# Side-chain replacements in a nanobody against a staphylococcal surface anchored protein

Target, a staphylococcal surface anchored protein (possibly one domain of it): MQQAQNVAGVDTVKSSANTLNGAMGTLRNSIQDNTATKNGQNYLDATERNKTNYNNAVDSANGVINATSNPNMDANAINQIATQVTSTKKCIRWYT

Starting nanobody: EVQLVESGGGLVQPGGSLRLSCAASDYSITLFMAGWYRQAPGKGREFVAAIAINGFINYADSVKGRFTISRDNSKNTVYLQMNSLRAEDTAVYYCAAELDPYSDEPYWGQGTQVTVSS

Folding the sequences together gives this model.
Amino acid sequence: MQQAQNVAGVDTVKSSANTLNGAMGTLRNSIQDNTATKNGQNYLDATERNKTNYNNAVDSANGVINATSNPNMDANAINQIATQVTSTKKCIRWYT
Amino acid sequence: EVQLVESGGGLVQPGGSLRLSCAASDYSITLFMAGWYRQAPGKGREFVAAIAINGFINYADSVKGRFTISRDNSKNTVYLQMNSLRAEDTAVYYCAAELDPYSDEPYWGQGTQVTVSS
Repeated sequence: MQQAQNVAGVDTVKSSANTLNGAMGTLRNSIQDNTATKNGQNYLDATERNKTNYNNAVDSANGVINATSNPNMDANAINQIATQVTSTKKCIRWYT
Repeated sequence: EVQLVESGGGLVQPGGSLRLSCAASDYSITLFMAGWYRQAPGKGREFVAAIAINGFINYADSVKGRFTISRDNSKNTVYLQMNSLRAEDTAVYYCAAELDPYSDEPYWGQGTQVTVSS
């Protein structure tokens, strides 16, 4: 009982740490091209709504990356912020 | 091999309604961004509506208030409810999708004709 529980507990912590590292990598990657995006014609031509949605998503990502918000955030929440960035970026291009 | 399968086009009177559907052929496909463009004779392809996987929605100004886009992620399907149809809505409607957050590679359906005529 203790051996199985101890092994499962260690595997769970290791798996959660790996999943969190993966989510942080995805989050950093999602904003990698922010300067290029904001200088691009699609962004310049976008509606104020689409610009605001994108900028808010990037601000959320930076808050997590810089440890200025939600320092105990789990991997699923981090991945959702990355998805907000990539989804809003596509919305800018698709509308225009 | 990814295929987008469109249905729901047809002939309708002005003021009428149609509902377009677009489904991915492969259950493993994720529609990260999906929507519709349309092309009338002699015109370029123009944006109609789009919906992202996180639920963000855009409409062309010409269809706001008349068209509603939605999605069912469990079916990999995107819907366009078209109400209060007008003659200027006559076009071939193409489903379009992008399947990855970082790739802009587009996938297109074959197109479905929508004709609004008295």

The site was helical, centred on the target's Thr83 to Tyr95. Its Trp94 lay against the nanobody's Met33, Tyr37, Phe47, Ala50, Ala96 and Glu98, while its Lys90 and Arg93 formed salt bridges with CDR3. Numbering is sequential along each chain and follows no antibody scheme.

No binder here was made or tested, and all structures and outcomes are predictions. Each candidate was compared with the baseline, the best design up to that point.

## Aspartate 104 to tryptophan

Replacing aspartate 104 in CDR3 with tryptophan ranked worse, and the starting design remained the baseline. The aspartate had formed salt bridges with the target's Lys90 and Arg93. Tryptophan packed against both and against Lys89, and made a backbone hydrogen bond to Arg93, but carried no charge. The binder's Glu98 also lost its bridge to Arg93, and its Tyr102 left the target's Ser30. Packing was apparently a poor substitute for charge pairing here.

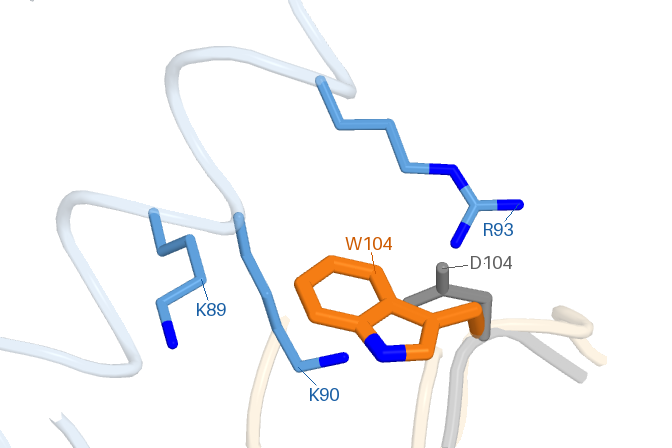
Aspartate 104 (gray) to tryptophan (orange), with the target's Lys89, Lys90 and Arg93 in blue. Throughout, dashed lines are the polar contacts of just the one model drawn; the discussion ignores those that don't recur across predictions.

## Tyrosine 102 to phenylalanine

Changing tyrosine 102 in CDR3 to phenylalanine was expected to enhance affinity, and this candidate became the baseline. The ring kept its contacts with the target's Asn29, Ser30 and Thr86 and added Thr26. The tyrosine hydroxyl had made no evident hydrogen bond to the target, so removing it may have let the ring settle better. Elsewhere in the binder, Asn54 reached the target's Thr83 and Asp61 hydrogen-bonded to its Tyr95, while Ala52 eased away from its Ser87.

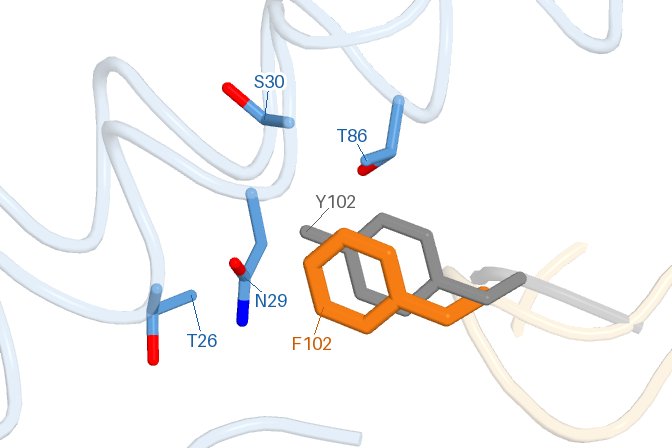
Tyrosine 102 to phenylalanine, beside the target's Thr26, Asn29, Ser30 and Thr86.

## Isoleucine 53 to leucine and alanine 96 to phenylalanine

Together, isoleucine 53 to leucine in CDR2 and alanine 96 to phenylalanine in CDR3 were predicted to be severely damaging and were discarded. No reliable binding mode emerged. Ile53 had only grazed the target's Thr83 and Ser87, whereas Ala96 had sat against its Trp94. A phenyl ring could well crowd that tryptophan, though neither replacement was tried alone.

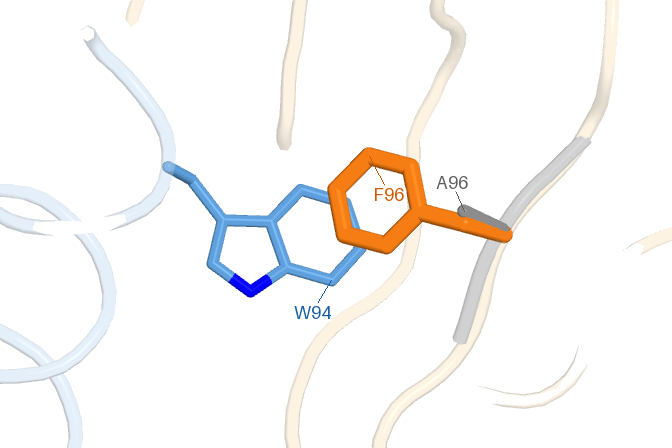
Alanine 96 to phenylalanine near the target's Trp94, with the variant laid onto the earlier design's pose.

## Alanine 52 to glycine

The candidate with alanine 52 changed to glycine ranked far worse and was dropped. This CDR2 alanine had only brushed the target's Ser87, yet without its methyl group the complex could not be modelled with confidence. So light a contact does not explain the loss; glycine may have made the loop too flexible.

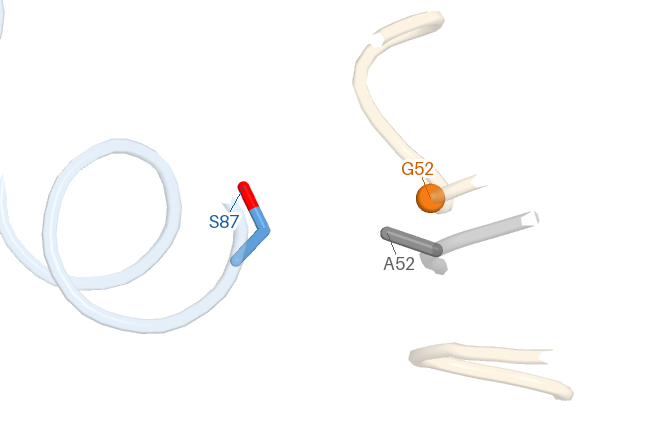
Alanine 52 to glycine, beside the target's Ser87.

## Phenylalanine 32 to leucine

Phenylalanine 32 to leucine, in CDR1, was expected to reduce affinity sharply, leaving the baseline unchanged. The ring had lain across the target's Thr83, Thr86, Ser87 and Lys90, spanning successive helical turns. With leucine, the binder's placement became uncertain. Although also hydrophobic, leucine probably lacked the broad, flat face needed to cover this stretch.

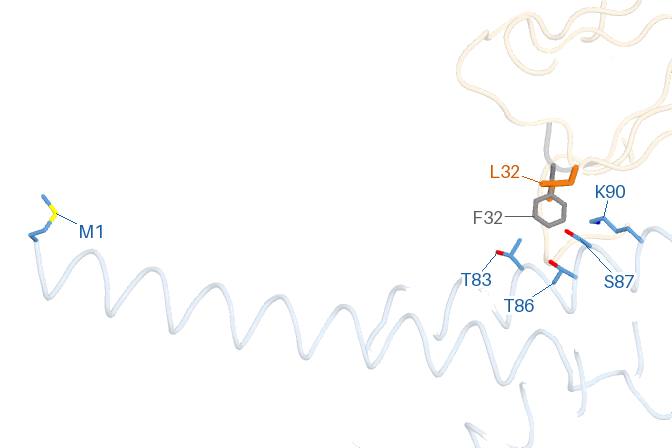
Phenylalanine 32 to leucine, with the target's Met1, Thr83, Thr86, Ser87 and Lys90.

## Phenylalanine 102 to isoleucine

With phenylalanine 102 changed to isoleucine, the candidate underperformed in silico, so phenylalanine stayed. The ring had touched the target's Thr26, Asn29, Ser30 and Thr86, but isoleucine held no consistent contact. Since tyrosine had also reached this patch, the position seemed to need the length and shape of an aromatic side chain.

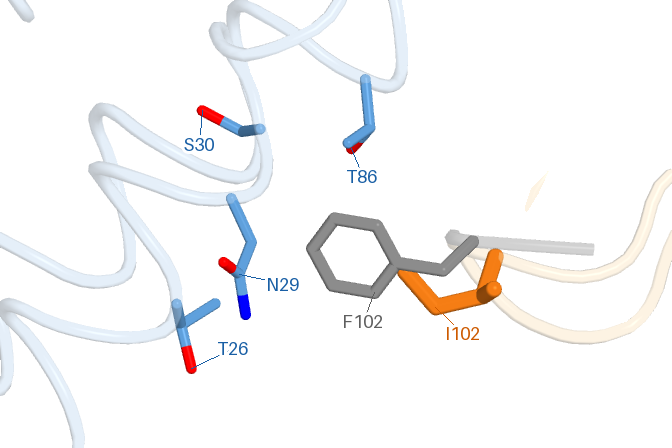
Phenylalanine 102 to isoleucine, with the target's Thr26, Asn29, Ser30 and Thr86.

## Phenylalanine 56 to methionine and glutamate 98 to aspartate

Combining phenylalanine 56 to methionine in CDR2 with glutamate 98 to aspartate in CDR3 ranked far worse, and neither was kept. The prediction gave no dependable complex. Phe56 had rested on the target's Thr88, while Glu98 had paired with its Lys90 and Arg93 and both hydrogen-bonded to and packed against its Trp94. Aspartate keeps the charge but is a methylene shorter and may have fallen short of these partners, although the methionine could also have contributed.

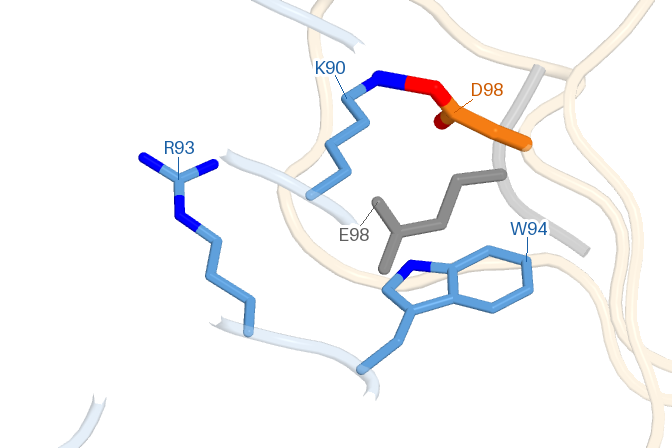
Glutamate 98 to aspartate, with the target's Lys90, Arg93 and Trp94.

## Asparagine 58 to serine

Asparagine 58 to serine, in CDR2, outperformed the baseline in silico and took its place. Asparagine had hydrogen-bonded to the target's Arg49, Asn50 and Cys91 backbone. Serine kept only the bond to Asn50 and the packing on Cys91, while the binder's Phe56 gained contact with the target's Gln84. The smaller side chain may have let the loop seat more comfortably, outweighing the lost hydrogen bonds.

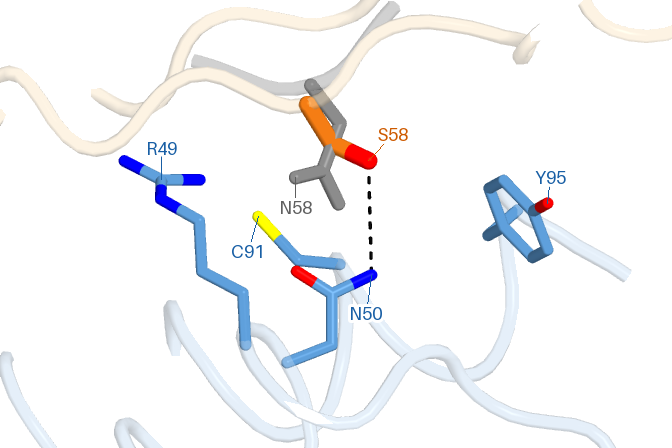
Asparagine 58 to serine, among the target's Arg49, Asn50, Cys91 and Tyr95.

## Phenylalanine 56 to tyrosine

Replacing phenylalanine 56 with tyrosine was predicted to be tolerated, without a gain, and the baseline stood. Both rings packed on the target's Gln84 and Thr88. The added hydroxyl seemed to find room but no partner.

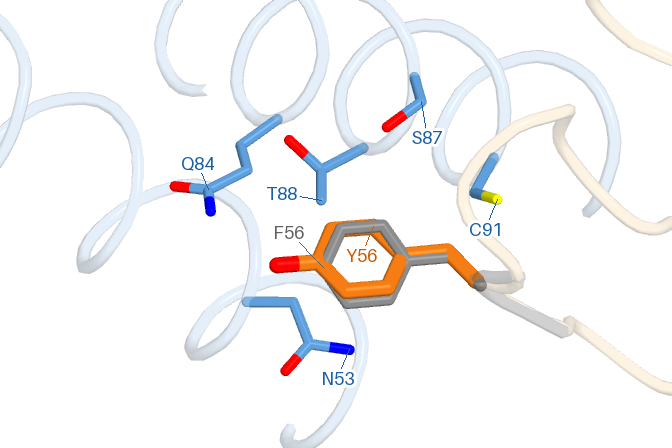
Phenylalanine 56 to tyrosine, with the target's Asn53, Gln84, Ser87, Thr88 and Cys91.

## Phenylalanine 56 to methionine and aspartate 100 to threonine

The candidate carrying phenylalanine 56 to methionine and, in CDR3, aspartate 100 to threonine underperformed badly in silico and was set aside. Methionine kept the target's Thr88 but exchanged Gln84 for Asn53 and Cys91. Threonine lost the backbone hydrogen bond that Asp100 had made to the target's Lys90. The binder's Glu98 gained packing on that lysine, but its Ser58 let go of the target's Asn50, and its Phe102 left Asn29 and Ser30. Both loops thus seemed disturbed, and the blame could not be divided.

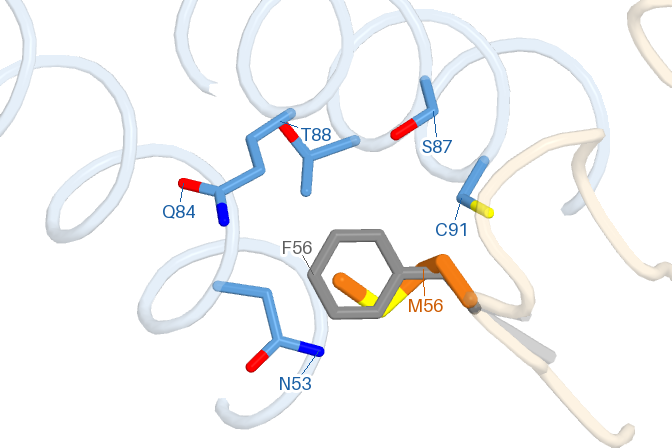
Phenylalanine 56 to methionine, with the target's Asn53, Gln84, Ser87, Thr88 and Cys91.

## Serine 58 to glycine and tyrosine 59 to arginine

Serine 58 to glycine with tyrosine 59 to arginine, both in CDR2, ranked about level with the baseline and did not displace it. Glycine lost the hydrogen bond to the target's Asn50 and only grazed Cys91. Arginine, like tyrosine, skimmed the target's Tyr95, and also brushed Arg49.

The binder's Asp61 gained a salt bridge to Arg49, and its Phe56 shifted from the target's Gln84 toward Ser87 and Cys91. Meanwhile its Asn54 and Ile57 backbone lost hydrogen bonds to Ser87 and Arg49, respectively. Gains and losses may have cancelled.

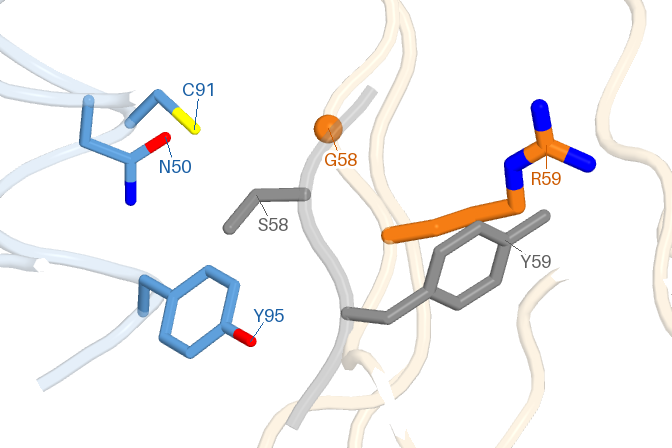
Serine 58 to glycine and tyrosine 59 to arginine, with the target's Asn50, Cys91 and Tyr95.

## Glutamate 98 to serine

Changing glutamate 98 to serine was predicted to be highly damaging, and glutamate was retained. No convincing bound arrangement remained. Serine has neither the charge to pair with the target's Lys90 and Arg93 nor the length to lie along its Trp94. This single replacement showed how heavily the model depended on Glu98, and the earlier aspartate result hinted that charge alone might not suffice.

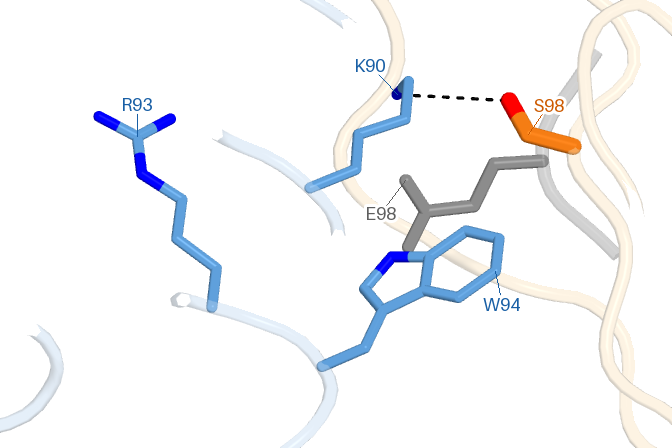
Glutamate 98 to serine, with the target's Lys90, Arg93 and Trp94.

## Tyrosine 59 to glutamine and proline 106 to arginine

Tyrosine 59 to glutamine, paired with proline 106 to arginine in CDR3, was predicted to be advantageous, and both entered the baseline. Glutamine stayed as marginal to the target's Tyr95 as tyrosine had been. Proline had made no lasting contact, whereas arginine packed on the target's Trp94, despite bringing a like charge near its Arg93.

The binder's Ala52 regained the target's Ser87, its Ser58 hydrogen-bonded to the Cys91 backbone, and its Asp61 lost the bond to Tyr95. Arginine often packs well against an indole ring, which may explain the gain, but neither replacement was isolated.

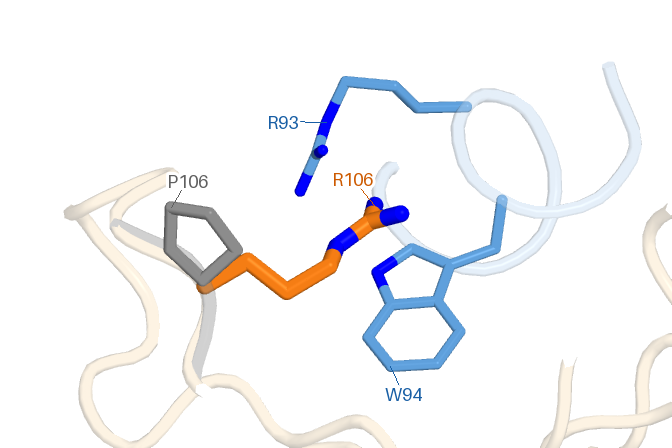
Proline 106 to arginine, beside the target's Arg93 and Trp94.

## Asparagine 54 to threonine

Asparagine 54 to threonine, in CDR2, was expected to leave affinity about the same and was not adopted. Threonine preserved the packing on the target's Thr83 and the hydrogen bond to Ser87, and added packing on that serine. A hydroxyl apparently served as well as an amide.

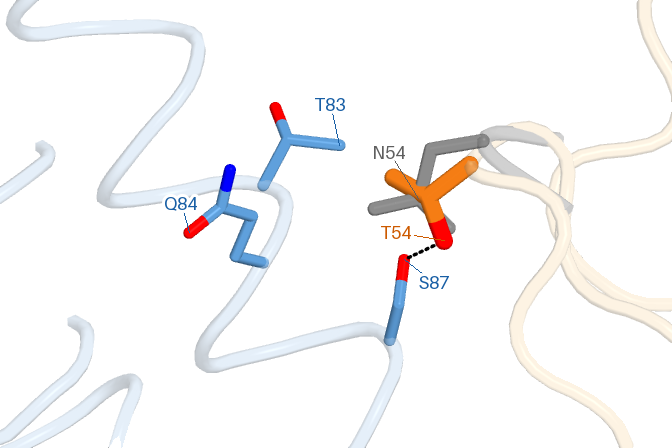
Asparagine 54 to threonine, with the target's Thr83, Gln84 and Ser87.

## Asparagine 54 to serine

The replacement of asparagine 54 with serine also ranked level, so asparagine stayed. Serine gave up the target's Thr83 but still hydrogen-bonded to Ser87. That bond was common to all the residues tried here, and the packing on Thr83 appeared dispensable.

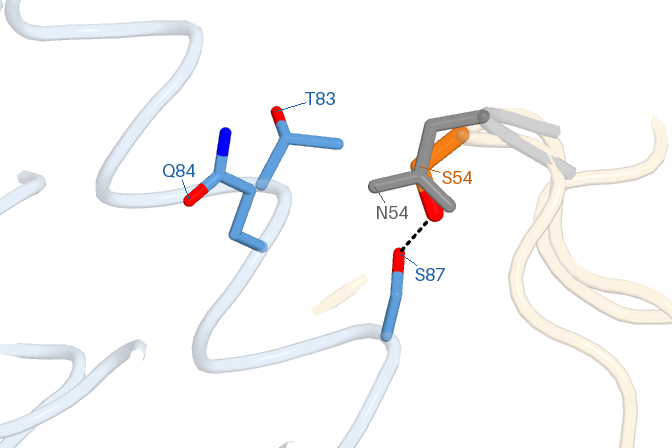
Asparagine 54 to serine, with the target's Thr83, Gln84 and Ser87.

## Aspartate 100 to glycine

Aspartate 100 to glycine was expected to reduce affinity and was not carried forward. The backbone hydrogen bond to the target's Lys90 survived, so the contacts did not account for the decline. Aspartate may help shape CDR3 or complement the nearby positive charge, and either role would also fit the poor result of the candidate containing threonine here.

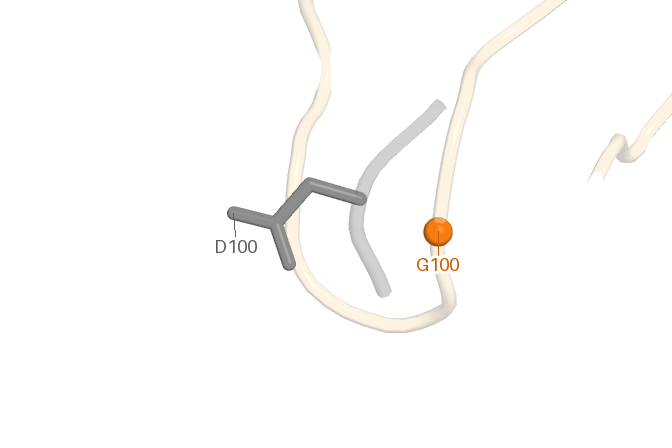
Aspartate 100 to glycine, with no target residue close enough to be drawn.

## The final design and what the target wants

The best design overall: EVQLVESGGGLVQPGGSLRLSCAASDYSITLFMAGWYRQAPGKGREFVAAIAINGFISQADSVKGRFTISRDNSKNTVYLQMNSLRAEDTAVYYCAAELDPFSDERYWGQGTQVTVSS

It combined tyrosine 102 to phenylalanine, asparagine 58 to serine, tyrosine 59 to glutamine and proline 106 to arginine. It ranked far better than the start, with a confidently predicted interface.

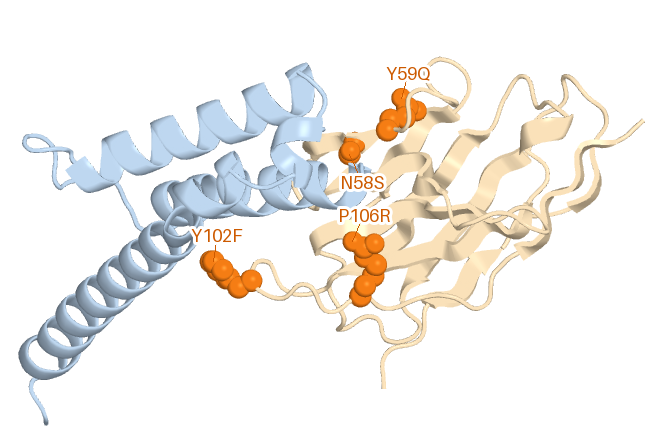
The whole final complex, with the target pale blue, the binder pale orange and side chains differing from the start as orange spheres.

The predictions favored acidic side chains opposite the target's Lys90 and Arg93, above all the binder's Glu98, supported by Asp104 and, less directly, Asp100. They favored phenylalanine at binder position 32, across the target's Thr83 to Lys90, and at 102, against its Thr26, Asn29, Ser30 and Thr86. The target's Trp94 remained enclosed by the binder's Met33, Tyr37, Phe47, Ala50 and Ala96, with Arg106 a plausible but unproven help.

CDR2 allowed more freedom. The models accepted asparagine, threonine or serine at 54 and either phenylalanine or tyrosine at 56, and preferred serine to asparagine at 58. They argued against removing the CDR3 acids, substituting aliphatic side chains for the rings at 32 and 102, and placing glycine at 52 or 100. Bulk at 96 and methionine at 56 were also suspect, though each was seen only alongside another replacement.